Scientist: The target is the CRISPR-associated endoribonuclease Cas2 from Desulfovibrio: MDGHYLVLYDIADNRRLARAASIVLDYGVRVQRSVYEVYLTQHTLQVLQCRLAAVIDPEEDGVKIFPLCESCAGRRRACGATLPQASEPLPWTVI

The starting antibody Fv, numbered sequentially along each chain, is: VH: EVQLVESGGGVVQPGRSLRLSCAASEFTFSDYTMHWVRQAPGKGLEWVALITHPGNIKYYADSVKGRFTISRDNSKNTLYLQMNSLRAEDTAVYYCARSFFDDESGSFGLDVWGQGTTVTVSS VL: EIVMTQSPAFMSATPGDKVNISCKASQDIETDLNWYQQKPGEAAIFIIQEVSTVRPGISPRFSGSGYGTDFTLTINNIESEDAAYYFCLQTEELPWTFGGGTKVEIK

Modelled complex:
């Protein structure tokens, strides 16, 4: 089953950064620097993980892959898509 | 030579629909993310939409979201833009453009543009 | 979304002049900035990649500089064929956004 995912990475070296981007672009689109939206099956998720592991430096680099639910995808914002904040009221929440 | 040729523009009334096509040649169309960009008369350029190479991810500008649908047929090397509920502010020259990615620097761009097709929405 | 502010909107130059066009981003886009040239009734041409890299087939009279939020396109020894509309494009994040453009005329 295809799933919608958010791929984020923090890669210290520009050459590894470009290589990681090239890999992820096979599966999706860059929405901002080092942030991608992709569609993956269970199999292609494993393939993507293996391909990224082959180019990153585990001591300097990090990759995170988050499932993106339908409602979360509809809440994407200019400052980067994040899951809804905690349910507790913020100072600006209607009482 | 790599070419993109838009077609399907015309004059339509507000609220009507129009479908644009973009024929690609001299490159492997199915390898590239494709974009639509528009330019209203006497104004700057506005990015409209993109579609990824297999067609599974689409992204739209807020000004057209819900009214426009980008699609592609990789077997025909053709990009489409279905424009519904057209408004006067949709009047523009519409360009298709090919996404560019430099795998050495990691930079993005729009490296090939068509000549455009004109859409006029007026009563 | 990132607002790209371009100046001047219009300029007139004499052949041989050095021309500078400014593009400013509303937030840090590092080096995700491209320049395009568009002549009336024609498709845009990609001239400068990633701030400063001149595209293949583009005259070395074109150059670019900048980082973060402030960017400049420079046309050295301007010629009559350079009369065109010039605009920047940020690719840092979707939606990609263009500067308002600079129309350059040659006397």
């Amino acid at each position: 089953m295809d799933g919608h995912y958010l791929v984020l990475y923090d890669i210290a070296d520009n050459r590894r950064l470009a290589r990681a981007a090239s890999i992820v672009l096979d599966y999706g689109v860059r929405v901002q620097r080092s942030v991608y939206e992709v569609y993956l099956t269970q199999h292609t998720l494993q393939v993507l993980q293996c391909r990224l592991a082959a180019v990153i430096d585990p001591e300097e680099d990090g990759v995170k892959i988050f499932p993106l639910c339908e409602s979360c995808a509809g809440r994407r914002r200019a400052c980067g898509a994040t899951l809804p904040q905690a349910s507790e009221p913020l100072p600006w929440t209607v009482i | 030579e790599v070419q993109l040729v838009e077609s399907g523009g015309g004059v339509v009334q507000p609220g009507r629909s129009l479908r644009l096509s973009c024929a690609a040649s001299e490159f492997t169309f199915s390898d590239y993310t494709m974009h639509w960009v528009r330019q209203a008369p006497g104004k700057g350029l506005e990015w409209v939409a993109l579609i990824t190479h297999p067609g599974n991810i689409k992204y739209y500008a807020d000004s057209v979201k819900g009214r426009f649908t980008i699609s592609r047929d990789n077997s025909k090397n053709t990009l489409y833009l279905q424009m519904n509920s057209l408004r006067a502010e949709d009047t523009a020259v519409y360009y298709c453009a090919r996404s560019f990615f430099d795998d050495e620097s990691g930079s993005f761009g729009l490296d090939v543009w068509g000549q455009g097709t004109t859409v006029t929405v007026s009563s | 979304e990132i607002v790209m502010t371009q100046s001047p909107a219009f300029m007139s130059a004499t052949p041989g002049d050095k021309v500078n066009i400014s593009c400013k981003a509303s937030q840090d886009i590092e080096t995700d900035l491209n320049w395009y040239q568009q002549k009336p009734g024609e498709a845009a041409i990609f001239i400068i990649q990633e701030v400063s890299t001149v595209r293949p087939g583009i005259s070395p009279r074109f150059s670019g500089s900048g980082y973060g939020t402030d960017f400049t396109l420079t046309i050295n020894n301007i010629e009559s064929e350079d009369a065109a509309y010039y605009f920047c494009l940020q690719t840092e994040e979707l939606p990609w956004t263009f500067g308002g453009g600079t129309k350059v005329e040659i006397k």

Colleague: All structures and effects on binding here come from computed models of the complex, not from measurements.

Scientist: What does heavy-chain F101A with light-chain E30D/T91D/L94S do?

Colleague: It comes out behind in the prediction. In the starting antibody, heavy-chain Phe101 in CDR-H3 lies against the target's helical Ala21, Ser22 and Leu25. Light-chain Glu30 in CDR-L1 pairs with target Arg33, while Thr91 and Leu94 in CDR-L3 hydrogen-bond through their backbones to target Arg30 and Val31. The variant cannot be placed reliably, so its contacts are unknown. The starting antibody remains our template.

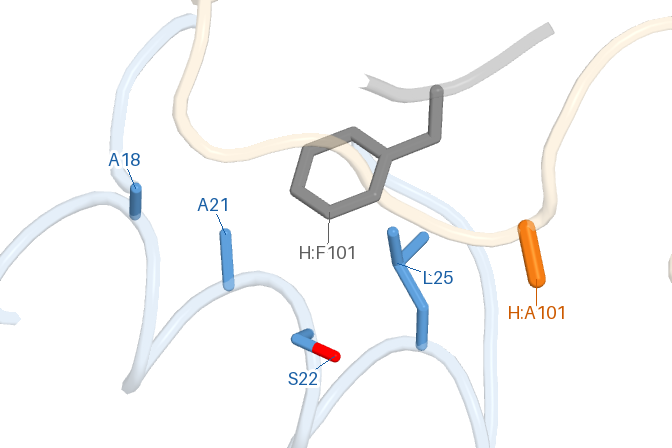
Heavy-chain F101A, overlaid on the earlier pose, with the old side chain gray, the new one orange and target Ala18, Ala21, Ser22 and Leu25 blue. These views use one predicted model apiece and draw its polar contacts as dashes; the text goes by what most predictions agree on, which may be fewer bonds.

Scientist: And heavy-chain N56T, in CDR-H2?

Colleague: That is expected to enhance affinity greatly. The asparagine only grazes target Tyr27 and Tyr39, whereas threonine rests against Tyr39. Its methyl-bearing branch probably suits an aromatic surface better than a polar amide does. This design becomes the template.

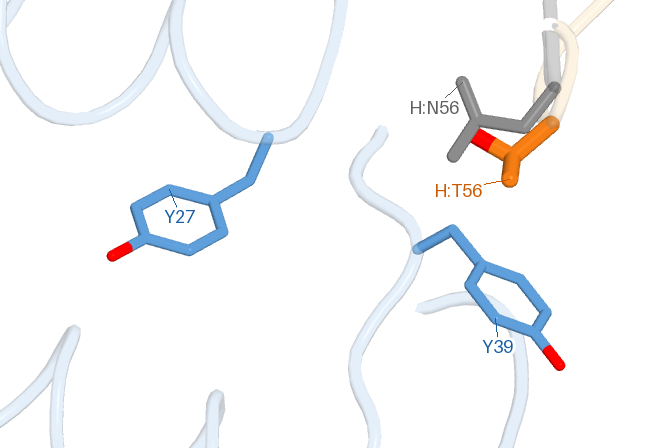
Heavy-chain N56T beside target Tyr27 and Tyr39.

Scientist: How about light-chain T91N/E93A, both in CDR-L3?

Colleague: By the model, it is less likely to bind. Position 91 loses its backbone hydrogen bond to target Arg30, and Ala93 only brushes target Gln32, where glutamate sat snugly. Heavy-chain Tyr59 gains a hydrogen bond to target Arg76, apparently without compensating. Neither substitution is kept.

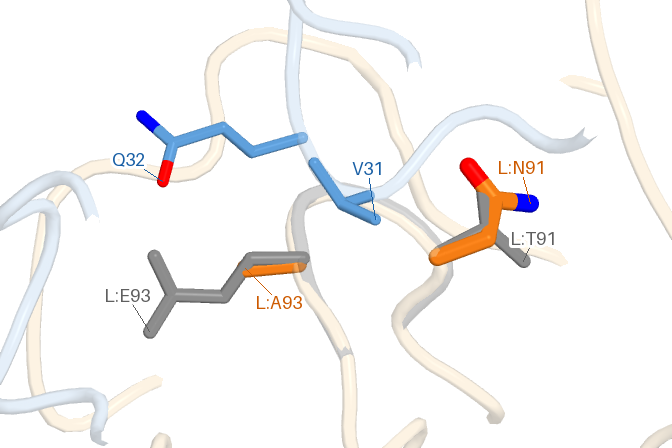
Light-chain T91N/E93A near target Val31 and Gln32, with the old binder overlaid on the new pose.

Scientist: What happens with heavy-chain F101H and light-chain E30D/V51A/E93A?

Colleague: The combination is expected to reduce affinity, so the template stays. Heavy-chain His101 keeps target Leu25 but lets go of Ala21 and Ser22, perhaps because a smaller, more polar ring covers the helix less well. The pose shifts, and heavy-chain Asp103 gains a hydrogen bond to Ser22. Light-chain positions 30 and 93 keep their contacts, and 51, in CDR-L2, has no lasting contact either way.

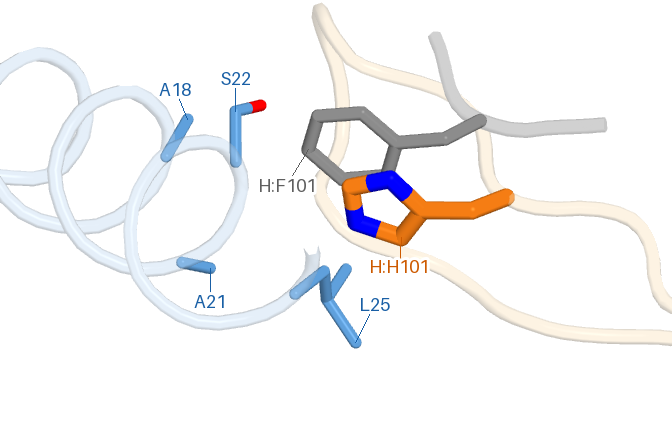
Heavy-chain F101H beside target Ala18, Ala21, Ser22 and Leu25.

Scientist: And heavy-chain T52N/P54R/D103E with light-chain E92D?

Colleague: This comes out ahead in the prediction and becomes the template. In the heavy chain, Arg54 reaches the backbone of target Asp26, where proline made no stable contact. Glu103 hydrogen-bonds to target Ser22, whereas the shorter aspartate only skimmed Ala18. Light-chain Asp92 keeps the salt bridge to target Arg33 and adds a hydrogen bond between their backbones.

There are costs: heavy-chain position 52 loosens against target Gly28 and Val29, and light-chain Asp32 loses its salt bridge to target Arg30. The new hydrogen bonds plausibly outweigh these, though no single substitution can take the credit.

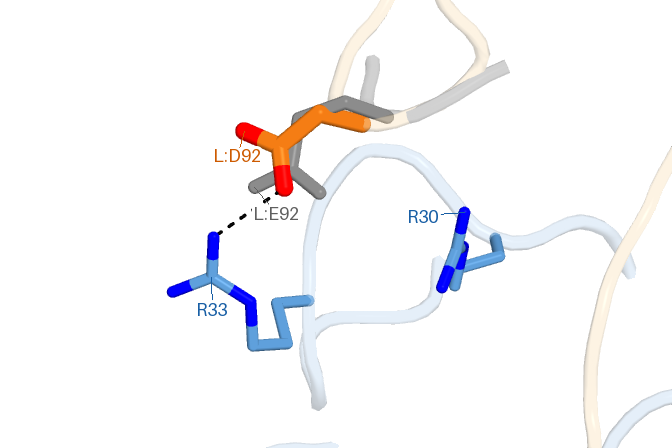
Light-chain E92D with target Arg30 and Arg33.

Scientist: What about heavy-chain F101H paired with light-chain E93Y?

Colleague: The prediction puts it behind, and it is dropped. Light-chain Tyr93 contacts target Gln32 as glutamate did, while the histidine again holds Leu25 without Ala21 or Ser22. That repeated loss suggests the target helix prefers phenylalanine, although the histidine comes with other changes both times.

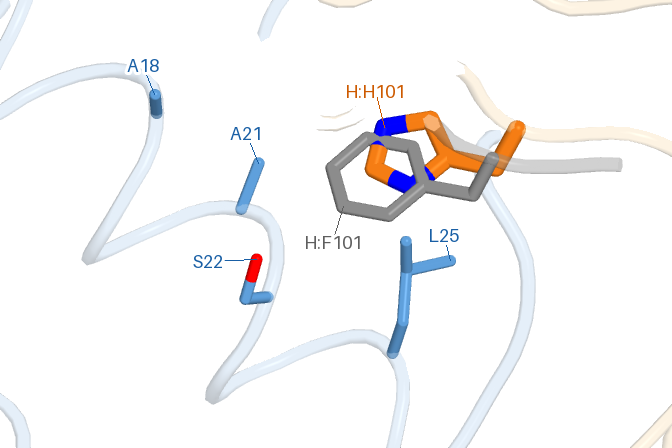
Heavy-chain F101H facing target Ala18, Ala21, Ser22 and Leu25.

Scientist: How does heavy-chain H53N with light-chain D32E fare?

Colleague: It is more likely to bind, by the model, and both substitutions join the template. In CDR-L1, Asp32 hardly reached target Arg30 and Arg33. Glutamate, one methylene longer, restores the salt bridge to Arg30. In CDR-H2, Asn53 loses histidine's snug fit against target Asp26 but keeps the hydrogen bond to its backbone. Heavy-chain Asn52 and Arg54 also settle against target Gly28 and Tyr27, and the backbone of light-chain Asp28 bonds to Arg33. Either substitution could contribute.

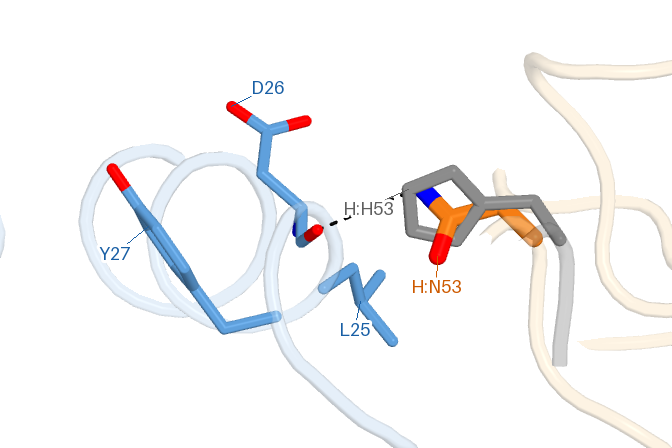
Heavy-chain H53N beside target Leu25, Asp26 and Tyr27.

Scientist: What does light-chain E93A do alone?

Colleague: Predicted affinity is about the same, and the template keeps glutamate. Alanine still touches target Gln32, so the carboxylate seems dispensable. That hints that the earlier setbacks involving E93A owe more to its companions, though the template differs.

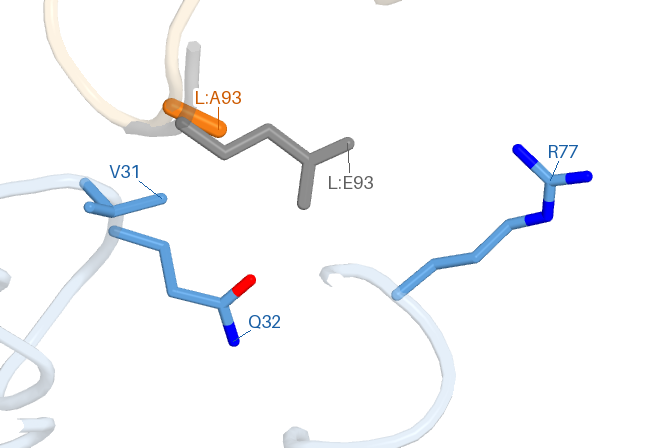
Light-chain E93A with target Val31, Gln32 and Arg77.

Scientist: And light-chain D92N?

Colleague: It comes out level in the prediction, so Asp92 stays. Asparagine preserves the backbone pairing with target Arg33 and replaces the salt bridge with a hydrogen bond. Elsewhere in the light chain, Glu32 gains contact with Arg33 while Asp28 loses its bond to it. A neutral polar side chain appears sufficient here, perhaps because other acidic residues are close by.

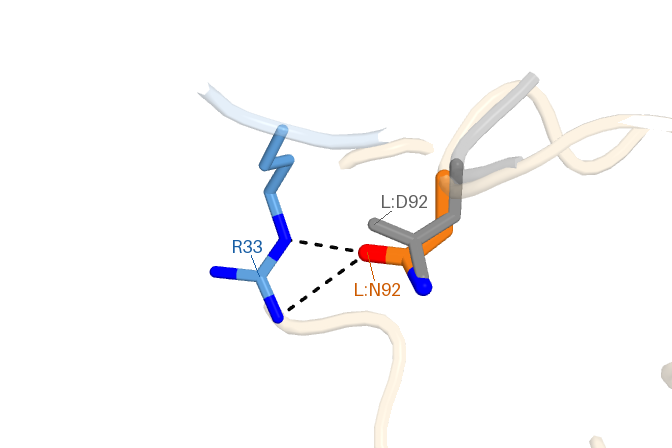
Light-chain D92N next to target Arg33.

Scientist: What about heavy-chain I57D, in CDR-H2?

Colleague: It is expected to reduce affinity sharply. Isoleucine nestles among the target's strand residues His4, Val29, Glu37, Val38 and Tyr39. Aspartate retains only the valines and brings a negative charge close to Glu37. The pose shifts, and heavy-chain Arg54 loses its hold on target Asp26 and Tyr27. Lost nonpolar contact and charge repulsion are the likely causes. The template keeps isoleucine.

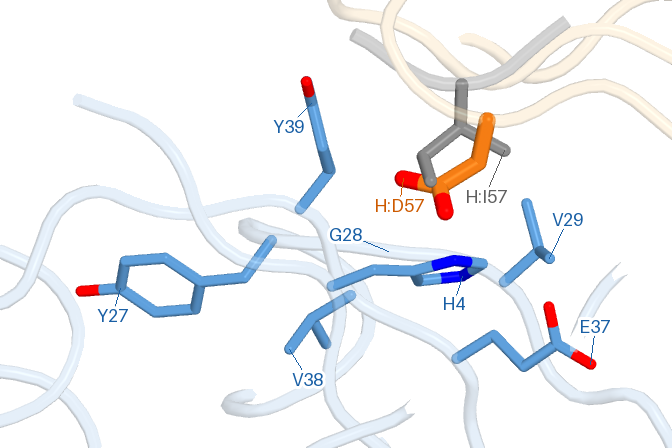
Heavy-chain I57D among target His4, Val29, Glu37, Val38 and Tyr39.

Scientist: How does heavy-chain T33S/T56M/F101Y/F108V compare?

Colleague: It falls far behind in the prediction and is set aside. In CDR-H3, Val108 keeps target Arg30 but misses Leu25, which the larger phenylalanine covered. Tyr101 gains a hydrogen bond to the backbone of target Ala18 but loses Ser22. Heavy-chain Met56 still meets target Tyr39, and position 33 in CDR-H1 stays peripheral. Poorer coverage of the helix is a reasonable explanation, but these substitutions cannot be separated.

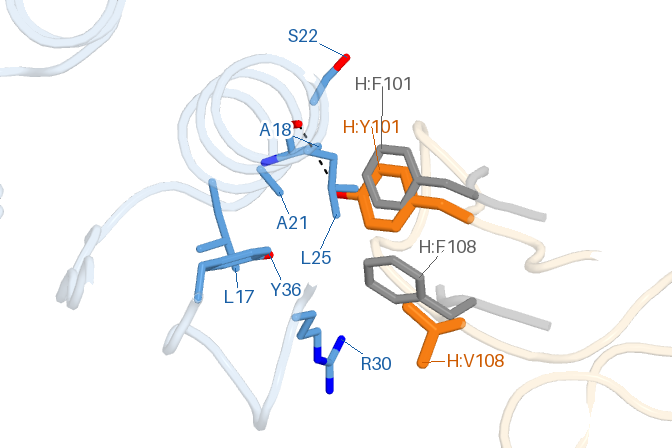
Heavy-chain F101Y/F108V near target Ala18, Ala21, Ser22, Leu25 and Arg30.

Scientist: And light-chain S52K/T91Q?

Colleague: By the model, it is about as likely to bind, and the template is unchanged. Position 52 in CDR-L2 makes no persistent contact as serine or lysine. Gln91 keeps the hydrogen bond to target Arg30. Since that bond uses the antibody's backbone, the side chain may have some freedom, though the earlier Asn91 design lost it.

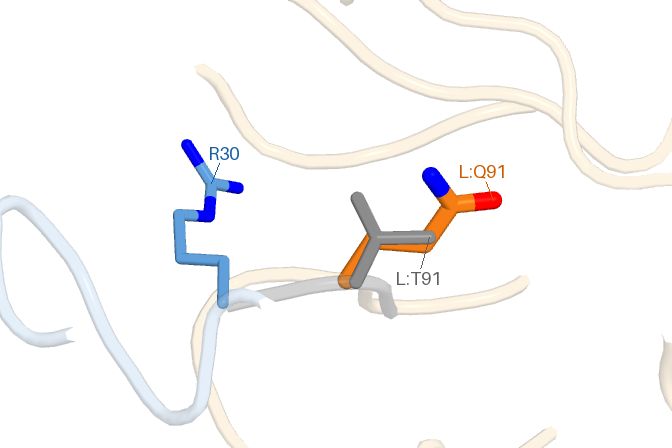
Light-chain T91Q beside target Arg30.

Scientist: What comes of heavy-chain L50M/R54S/F101W with light-chain D28F?

Colleague: That design is far less likely to bind, by the model, and is not kept. In the template, heavy-chain Leu50 touches target Val29, Arg54 holds Asp26 and Tyr27, and Phe101 covers the helix, while light-chain Asp28 bonds to target Arg33. No trustworthy arrangement emerges for the variant, so the contacts cannot tell us which change matters.

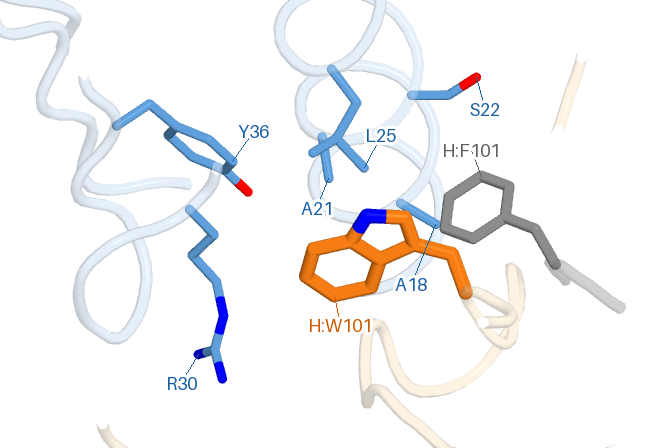
Heavy-chain F101W with target Ala18, Ala21, Ser22, Leu25, Arg30 and Tyr36.

Scientist: What about heavy-chain K58T with light-chain E30D/D92E/E93A?

Colleague: Expected affinity hardly moves, so the template stands. Heavy-chain position 58 in CDR-H2 has no stable contact before or after. In the light chain, Glu92 retains aspartate's interactions with target Arg33, Asp30 touches Arg33 but loses the salt bridge, and Ala93 eases off target Gln32. Light-chain Asp28 also loses its bond to Arg33, and heavy-chain Ile57 its contact with target Val29. The contacts don't explain why these losses cost so little.

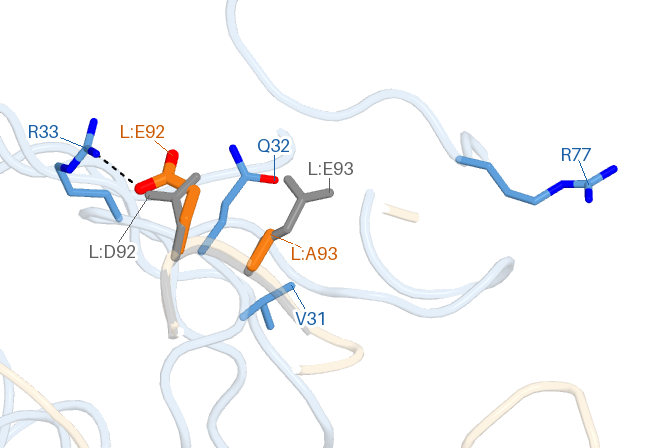
Light-chain D92E/E93A near target Val31, Gln32, Arg33 and Arg77.

Scientist: And heavy-chain N53H/Y59Q, both in CDR-H2?

Colleague: The pair is expected to reduce affinity and is not adopted. Gln59 keeps the hydrogen bond to target Glu37 but lacks tyrosine's close fit against Val29, Val31 and Glu37. His53 still bonds to the backbone of target Asp26 and leans on that residue again, while heavy-chain Asn52 and Arg54 slip off target Gly28 and Tyr27. Both the missing tyrosine ring and the looser loop may matter.

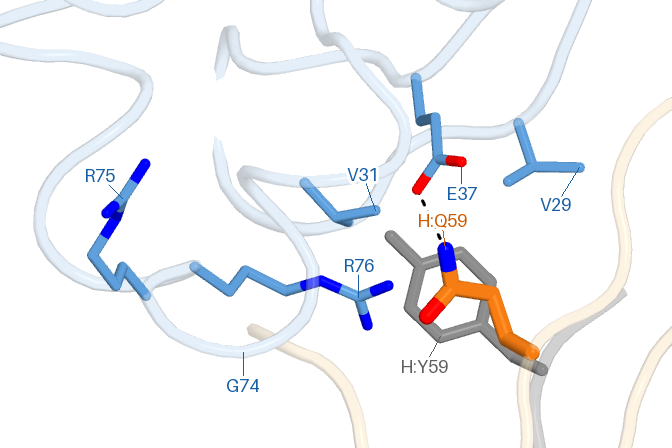
Heavy-chain Y59Q beside target Val29, Val31, Glu37 and Arg76.

Scientist: Which design is best overall?

Colleague: The one carrying heavy-chain T52N/H53N/P54R/N56T/D103E and light-chain D32E/E92D. It comes out far ahead of the start in the prediction, with moderate confidence in its modelled interface: VH: EVQLVESGGGVVQPGRSLRLSCAASEFTFSDYTMHWVRQAPGKGLEWVALINNRGTIKYYADSVKGRFTISRDNSKNTLYLQMNSLRAEDTAVYYCARSFFDEESGSFGLDVWGQGTTVTVSS VL: EIVMTQSPAFMSATPGDKVNISCKASQDIETELNWYQQKPGEAAIFIIQEVSTVRPGISPRFSGSGYGTDFTLTINNIESEDAAYYFCLQTDELPWTFGGGTKVEIK

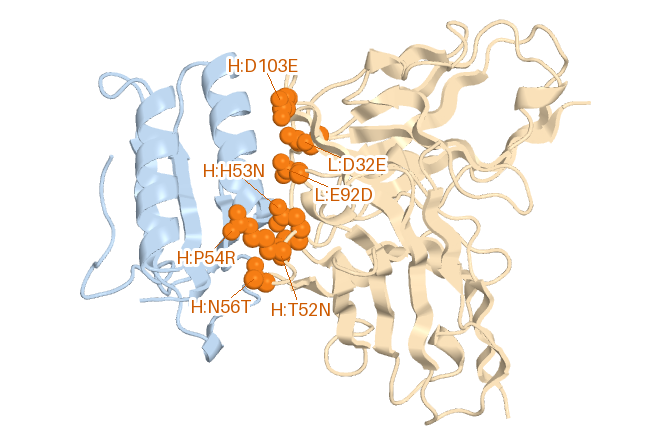
The final complex, with Cas2 pale blue, the antibody pale orange and side chains that differ from the start as orange spheres.

Scientist: So what does this target want from a binder?

Colleague: Most clearly, the predictions favor heavy-chain Thr56 against target Tyr39 and hydrophobic Ile57 on the strands, each supported by a lone substitution. Combined changes suggest keeping heavy-chain Tyr59 over target Val29 and Val31, and phenylalanines at 101 and 108 around target Leu25. They also favor hydrogen bonds from heavy-chain Asn53 and Arg54 to target Asp26's backbone, and from heavy-chain Glu103 to target Ser22.

In the light chain, they favor Glu32 reaching target Arg30, and CDR-L3 backbone bonds to target Arg30, Val31 and Arg33. Light-chain positions 92 and 93 can each do without a charge. The predictions argue against aspartate at heavy-chain 57, beside target Glu37, and more tentatively against replacing those heavy-chain aromatic residues, even with other rings at 101.